The target was a CopG family transcriptional regulator from Actinomyces.

Target sequence: MPNGSTMRSRTVSVRLDGESFDQLVTIAKVKGTTMGAVIREAVDKHAKSLMSDPAWVEEVEDLQRRLAPLLPPKQ

Starting binder sequence: ELRFTESVSEGAETVSLEMMLAGNPVRVTTTIGRDPDDPGIDVPVTAPDAIVDLVAREFAEAVRDFLRELA

Predicted starting complex, target first:
Amino acid sequence: MPNGSTMRSRTVSVRLDGESFDQLVTIAKVKGTTMGAVIREAVDKHAKSLMSDPAWVEEVEDLQRRLAPLLPPKQ
Amino acid sequence: ELRFTESVSEGAETVSLEMMLAGNPVRVTTTIGRDPDDPGIDVPVTAPDAIVDLVAREFAEAVRDFLRELA
Repeated sequence: MPNGSTMRSRTVSVRLDGESFDQLVTIAKVKGTTMGAVIREAVDKHAKSLMSDPAWVEEVEDLQRRLAPLLPPKQ
Repeated sequence: ELRFTESVSEGAETVSLEMMLAGNPVRVTTTIGRDPDDPGIDVPVTAPDAIVDLVAREFAEAVRDFLRELA
């Protein structure tokens, strides 16, 4: 099945020092939610920003164009 | 369109966000360990090979910047 391109997973780890961890716990308690939901809010905000950023969208399209000779050709 | 799922399991909190970026299906996941002895946030990103590194760096940077604002 042609998946337009091969899907891959890449994991990046972000350091979380004890002070930041304690702050996340506190923020989650104040909001009545979880630490994961607090982080999700930051990720969601960034995702919306990228989806509406034409310069970033162009960068994505450029990258796909430059890599096209190295990917399986369309049929 | 943004779609998210959240799961909380013993020892970790995981939230997934699924979206279409420039016509590409992308899933960004954040996993926060609840173990203060090994604090960290993993940001596994699933995306087409051509953009997966870019997307992974963008969202890891966003998480890193958010944490920096807390400190």

All structures and effects on binding described here came from prediction, and none was measured.

## Mutant 1

L2V+I32E+G40P+A56G was computed to be highly unfavorable, and no reliable complex was predicted. In the starting binder, Leu2 had rested on target Lys48 and Met51, Ile32 on target Met35 and Ile39, and Ala56 on target Arg10. Glu32 may have put charge into a hydrophobic patch, while Pro40 and Gly56 could have disturbed a strand and the helix.

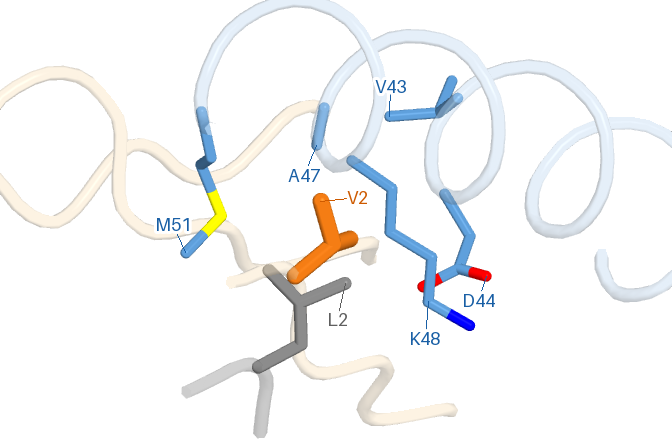
L2V on the earlier pose near target Lys48 and Met51, with the old side chain gray, the new one orange and target residues blue. Only one of the repeated predictions is pictured each time, with dashes for its possible hydrogen bonds; the text goes by what most predictions agree on, which may be fewer bonds.

## Mutant 2

D49E+A60G+L67I was expected to be a much stronger binder and became the baseline. Binder loop residue Asp49 had formed a backbone hydrogen bond with target Thr6 and a salt bridge with Arg8; Glu49 made these with Arg8 and Arg10, respectively. The binder's fourth strand likewise paired two residues further along the target strand. In the helix, Gly60 gave up alanine's contact with target Val12, and Ile67 packed against target Gln23, Leu24 and Ile27 instead of Leu16 and Leu24. The new strand register may explain the gain, but no replacement was isolated.

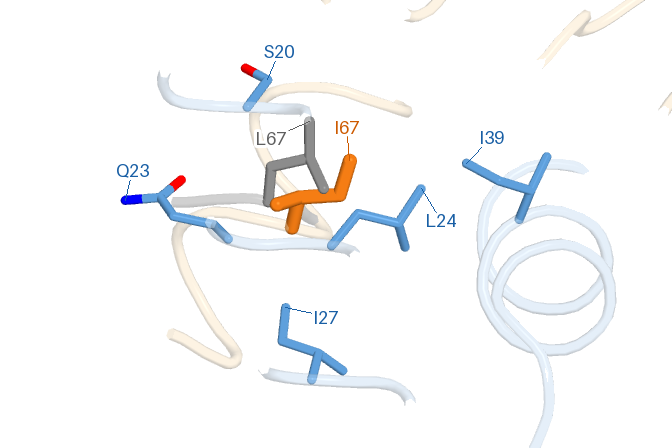
L67I near target Gln23, Leu24 and Ile27, with the old binder laid onto the new pose.

## Mutant 3

E13D+L21A+I32Y+A62P was computed to be very unfavorable, leaving no dependable binding mode. In the baseline, binder Glu13 hydrogen-bonded to the backbone of target Gly36, Leu21 met target Trp56, and Ile32 lay against target Phe21, Leu24, Met35 and Ile39. Shortening the first two and enlarging the third may have spoiled the fit. Proline could also have broken the binder helix beside target His46.

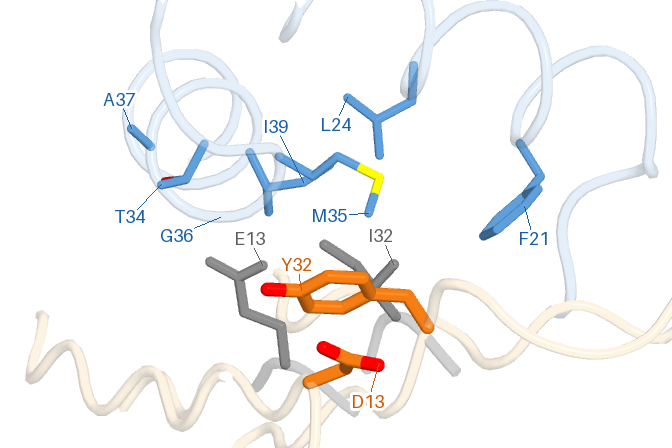
I32Y and E13D on the earlier pose near target Phe21, Met35, Gly36 and Ile39.

## Mutant 4

A50L alone was expected to give a far weaker binder. Binder Ala50 had sat in a loop against target Gln64, and with leucine the complex could not be placed with confidence. The site probably lacked room for the larger side chain.

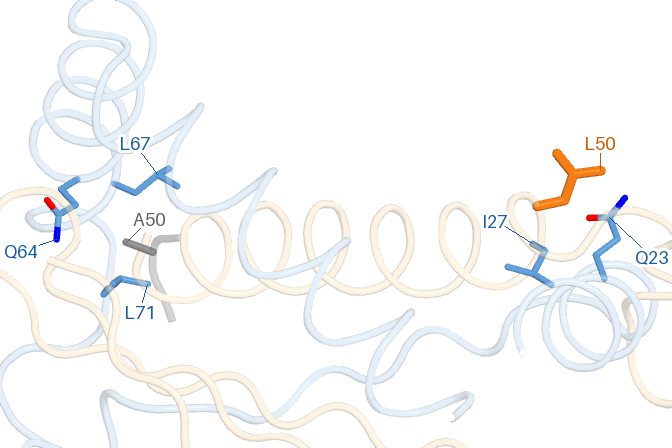
A50L on the earlier pose near target Gln64, Leu67 and Leu71.

## Mutant 5

L2A+L21I+V45S+E49W was computed to be strongly unfavorable and yielded no trustworthy pose. Tryptophan could not keep binder Glu49's salt bridge to target Arg10, and serine is less suited to a strand than Val45, which had paired with target Val12. Binder Leu2's packing on target Ala47, Lys48 and Met51 and Leu21's on target Trp56 may also have suffered.

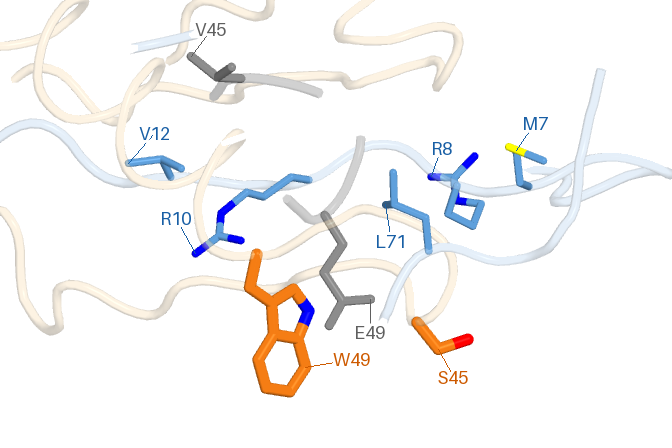
E49W and V45S near target Arg8, Arg10, Val12 and Leu71.

## Mutant 6

A much weaker binder was expected from F4H+E13S+I51N. Binder Phe4 had covered target Arg40, Val43 and Asp44, whereas histidine met only Arg40, though with a hydrogen bond. Ser13 lost the bond to target Gly36, and loop residue Asn51 touched target Leu63 in place of Val60 and Gln64. Reduced hydrophobic coverage was a plausible contributor.

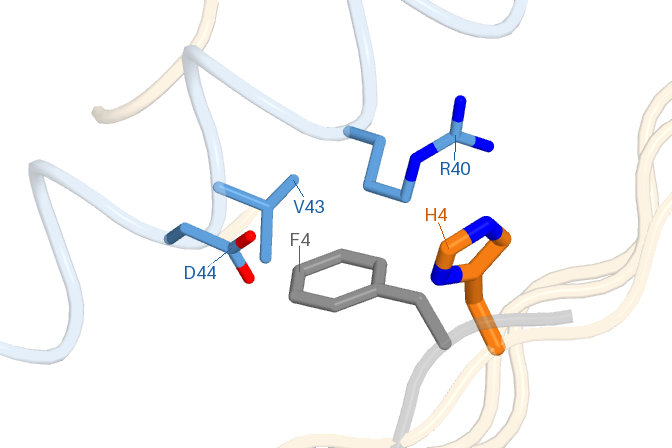
F4H near target Arg40, Val43 and Asp44.

## Mutant 7

E13D+L21I+I67R+L70E was computed to be markedly unfavorable, and the pose moved. Binder Asp13 and Ile21 no longer held target Gly36 and Trp56. In the helix, Arg67 traded packing on target Leu24 and Ile27 for hydrogen bonds to Ser20 and Gln23. Binder Glu70 still met target Ile27 and gained a salt bridge to Lys45, but approached the like-charged Glu41. The new polar bonds apparently did not offset the losses.

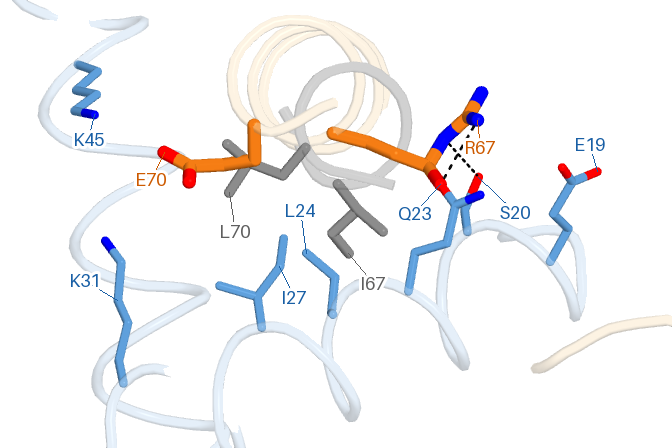
I67R and L70E near target Ser20, Gln23, Ile27 and Lys45.

## Mutant 8

P44T was computed to be favorable and was carried into the baseline. In the binder's fourth strand, Pro44 had only grazed target Thr11, Val12 and Ser13, while threonine hydrogen-bonded to Ser13. Threonine also favors strands and restores the backbone NH that proline lacks, which probably suited this paired segment.

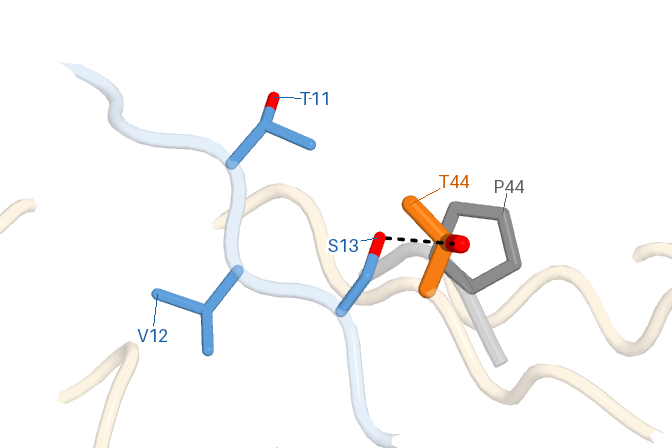
P44T near target Thr11, Val12 and Ser13.

## Mutant 9

E6R+A22I+F66V was expected to bind far more weakly. Charge reversal at binder position 6 removed a salt bridge to target Arg40. In the helix, Phe66 had spanned target Val38, Glu41, Ala42 and Lys45, but valine reached only Ala42. These losses seemingly outweighed the closer packing of binder Ile22 on target Val57, Val60 and Glu61.

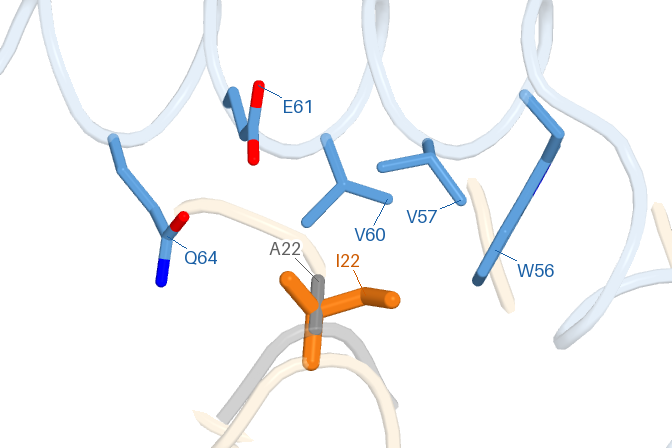
A22I near target Val57, Val60 and Glu61.

## Mutant 10

The computed effect of D42E+F59M+A62T+V63L was very unfavorable. Binder Glu42 touched target Ser13 and lost aspartate's salt bridge to Arg15. Met59 made little contact where the phenyl ring had packed against target Val43, His46, Ala47 and Leu50. Binder Thr62 stayed on target His46 and Leu63 added target Ile39, so positions 42 and 59 were the likelier causes.

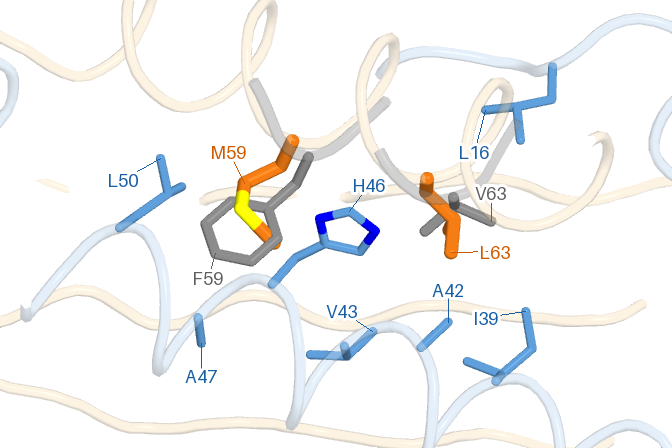
F59M and V63L near target Leu16, Ile39, Val43 and Leu50.

## Mutant 11

T30V was computed to be essentially neutral and was not retained. Both similarly shaped side chains packed on target Ile39 from the binder's third strand, suggesting that the hydroxyl mattered little.

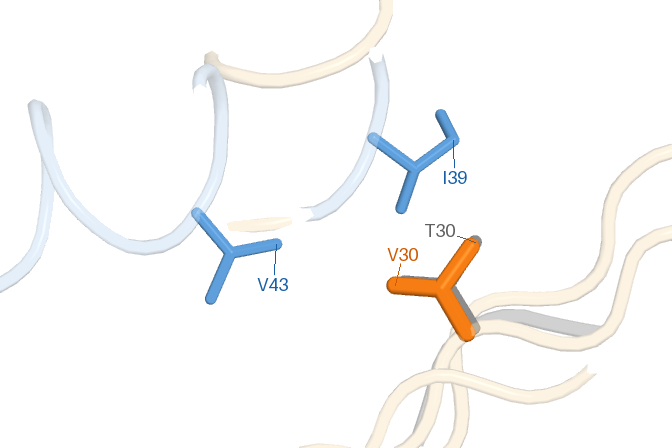
T30V near target Ile39 and Val43.

## Mutant 12

L2I+V8R+P39R+F66Y was expected to be a stronger binder and replaced the baseline. Binder loop residue Arg39 kept proline's contacts with target Arg15 and Phe21 and added a salt bridge to Asp22. Tyr66 preserved the ring's packing and hydrogen-bonded to target Glu41. Binder Ile2 met target Asp44, Lys48 and Met51 rather than Ala47 and Lys48, while binder Arg8 only brushed target Thr34. Adding polar bonds to existing packing may have helped, although binder Glu6 lost its salt bridge.

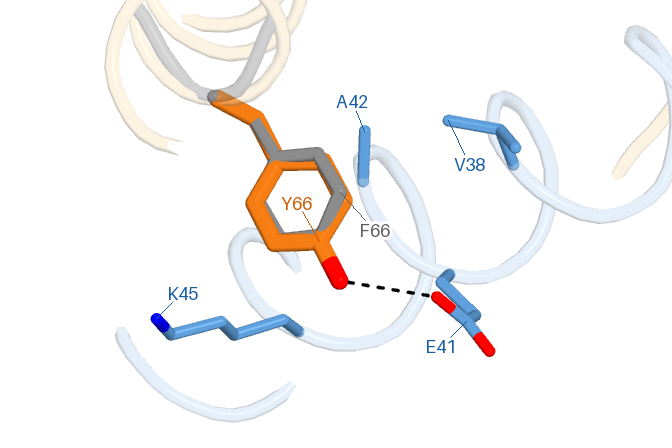
F66Y near target Val38, Glu41, Ala42 and Lys45.

## Mutant 13

R39F was computed to be unfavorable. Binder Phe39 packed on target Leu16 and Phe21, but lacked the salt bridge to Asp22 and the backbone hydrogen bond to Arg15. This suggested that hydrophobic contact could not substitute for those bonds.

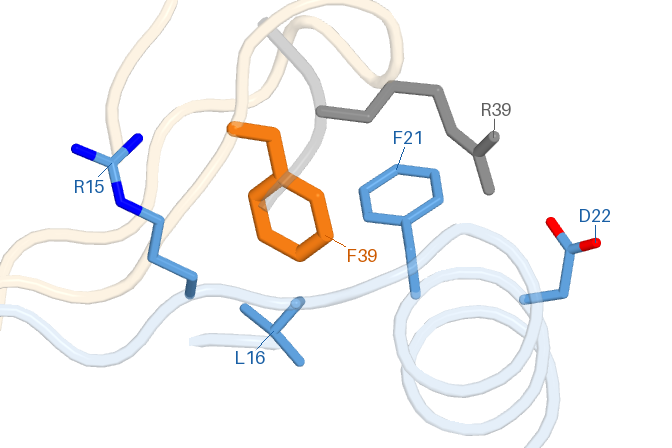
R39F near target Arg15, Leu16, Phe21 and Asp22.

## Mutant 14

R39P+T44P+E49D+G60A, which restored four starting residues, was expected to be a much weaker binder. The bonds from binder positions 39 and 44 to target Asp22 and Ser13 disappeared. Binder Asp49 returned to target Thr6 and Arg8, and Ala60 to target Val12, suggesting a slip back to the original strand register.

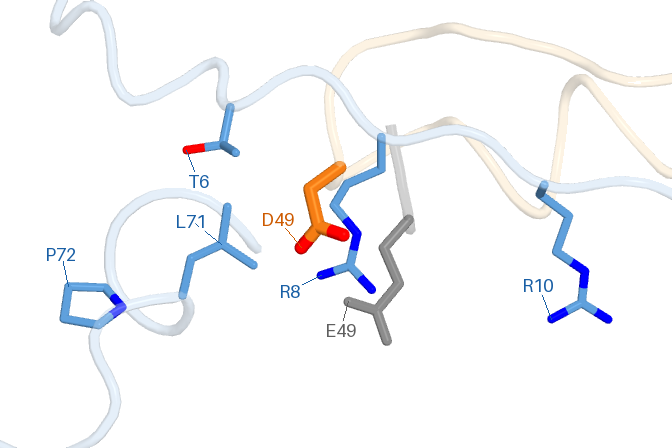
E49D near target Thr6, Arg8 and Arg10.

## Mutant 15

R39P+G40W+A62V+Y66F was computed to be highly unfavorable and displaced the binder. Its Pro39 and Phe66 lost the bonds to target Asp22 and Glu41. Binder Val62 remained on target His46, while Trp40, like glycine, hardly engaged the target. Binder Ile32 also lost target Phe21 and Ile39, so the penalty may have had several sources.

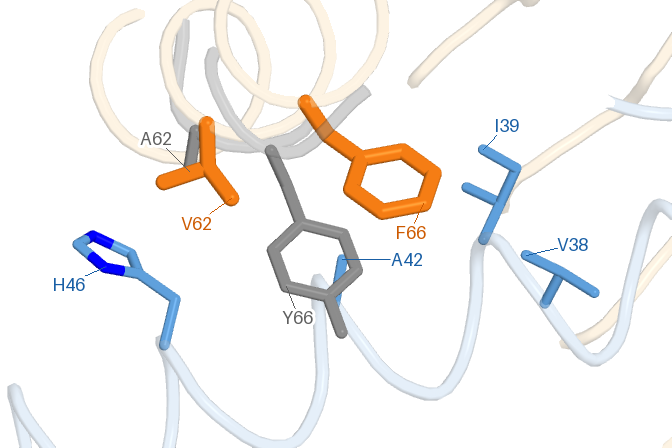
Y66F and A62V near target Val38, Ala42 and His46, with the old binder laid onto the new pose.

## Mutant 16

Far weaker binding was expected for M19Y+A22F+A50V. Binder Tyr19 exchanged target Met51 for Val43, Phe22 exchanged target Val60 for Trp56, and Val50 exchanged target Gln64 for Leu63. Binder Asn24 also lost its hydrogen bond to target Gln64. The added bulk may have crowded the target helices, consistent with A50L.

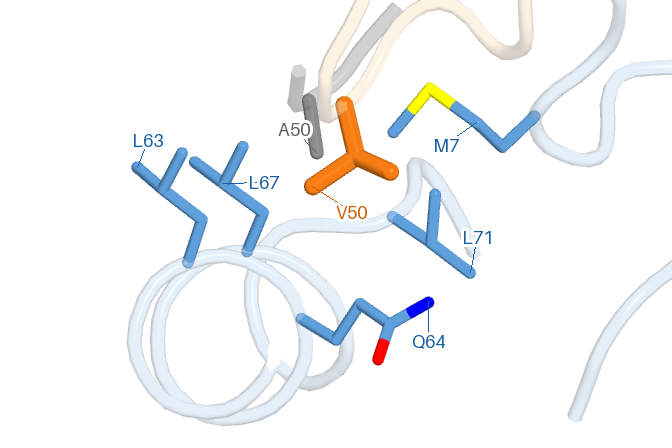
A50V near target Met7, Leu63, Gln64 and Leu67.

## Mutant 17

G33N was computed to be unfavorable. In the binder's third strand, both residues scarcely reached target Phe21, and packing elsewhere was both gained and lost. The contacts did not explain the result.

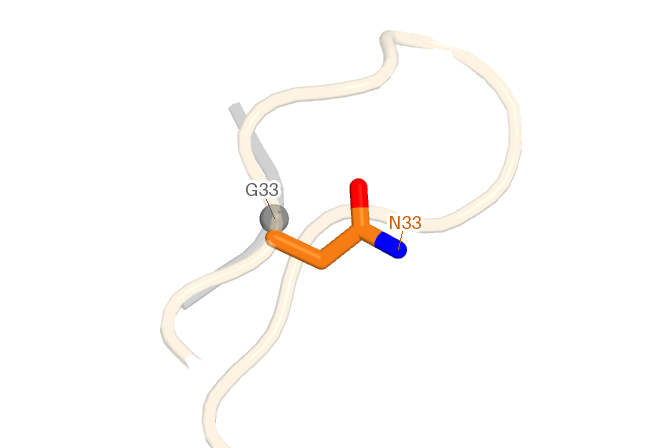
G33N, with no target residue close enough to be drawn.

## Mutant 18

D38N+P48A+Y66H was expected to be a far weaker binder. Neutralizing binder loop residue Asp38 removed its salt bridge to target Arg15, and Ala48 largely lost proline's packing on target Met7. The smaller ring of binder His66 gave up target Val38, Lys45 and the hydrogen bond to Glu41. Any of these could have contributed.

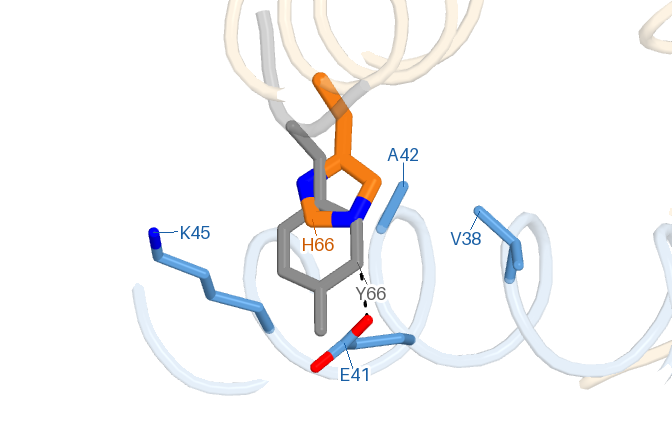
Y66H near target Val38, Glu41, Ala42 and Lys45.

## Mutant 19

F59W was computed to be strongly unfavorable. Tryptophan in the binder helix met the same target residues as phenylalanine: Val43, His46, Ala47 and Leu50. However, binder Leu17, Val28 and Arg34 lost contacts, so the larger ring may have wedged the surfaces apart.

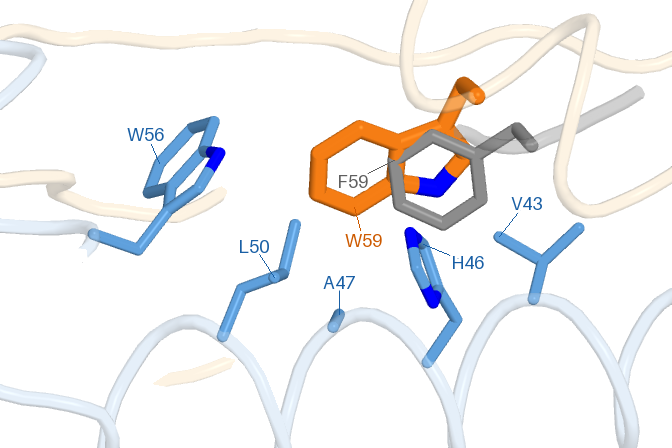
F59W near target Val43, His46, Ala47 and Leu50.

## What the predictions favored

The best design was mutant 12, expected to be a much stronger binder than the start. It carried L2I+V8R+P39R+P44T+D49E+A60G+F66Y+L67I.

Final binder sequence: EIRFTESRSEGAETVSLEMMLAGNPVRVTTTIGRDPDDRGIDVTVTAPEAIVDLVAREFGEAVRDYIRELA

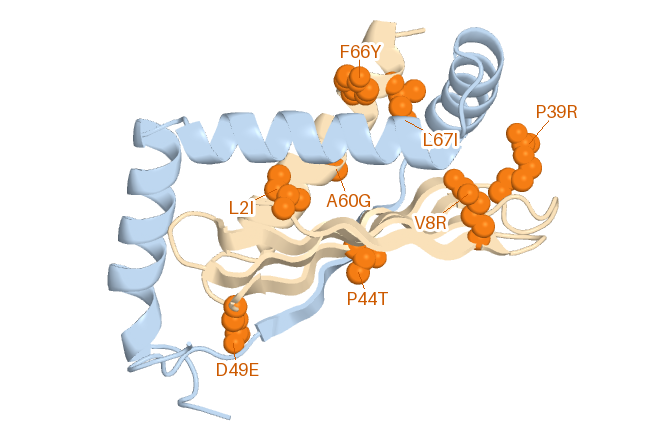
The final complex, with the target pale blue, the binder pale orange and side chains that differ from the start as orange spheres.

The predictions favored a binder strand whose residues 41, 43, 45, 47 and 49 paired with target Leu16, Val14, Val12, Arg10 and Arg8, respectively. Matched polar groups flanked it: binder Thr44 for target Ser13, Glu49 for Arg10, Asp38 and Asp42 for Arg15, and Arg39 for Asp22.

Against the target helices, the favored binder side chains were hydrophobic and closely sized: Phe59 for target Val43 through Leu50, Leu21 for Trp56, Ile32 for Met35 and Ile39, and Ile67 and Leu70 for Ile27. Binder Tyr66 combined ring packing with a bond to target Glu41, and position 30 accepted threonine or valine.

Single replacements argued against leucine at binder position 50, tryptophan at 59, phenylalanine at 39, asparagine at 33 and proline at 44. Combined mutants argued more tentatively against shortening binder Glu13, shrinking the ring at 66, or placing charge at 32, 67 or 70.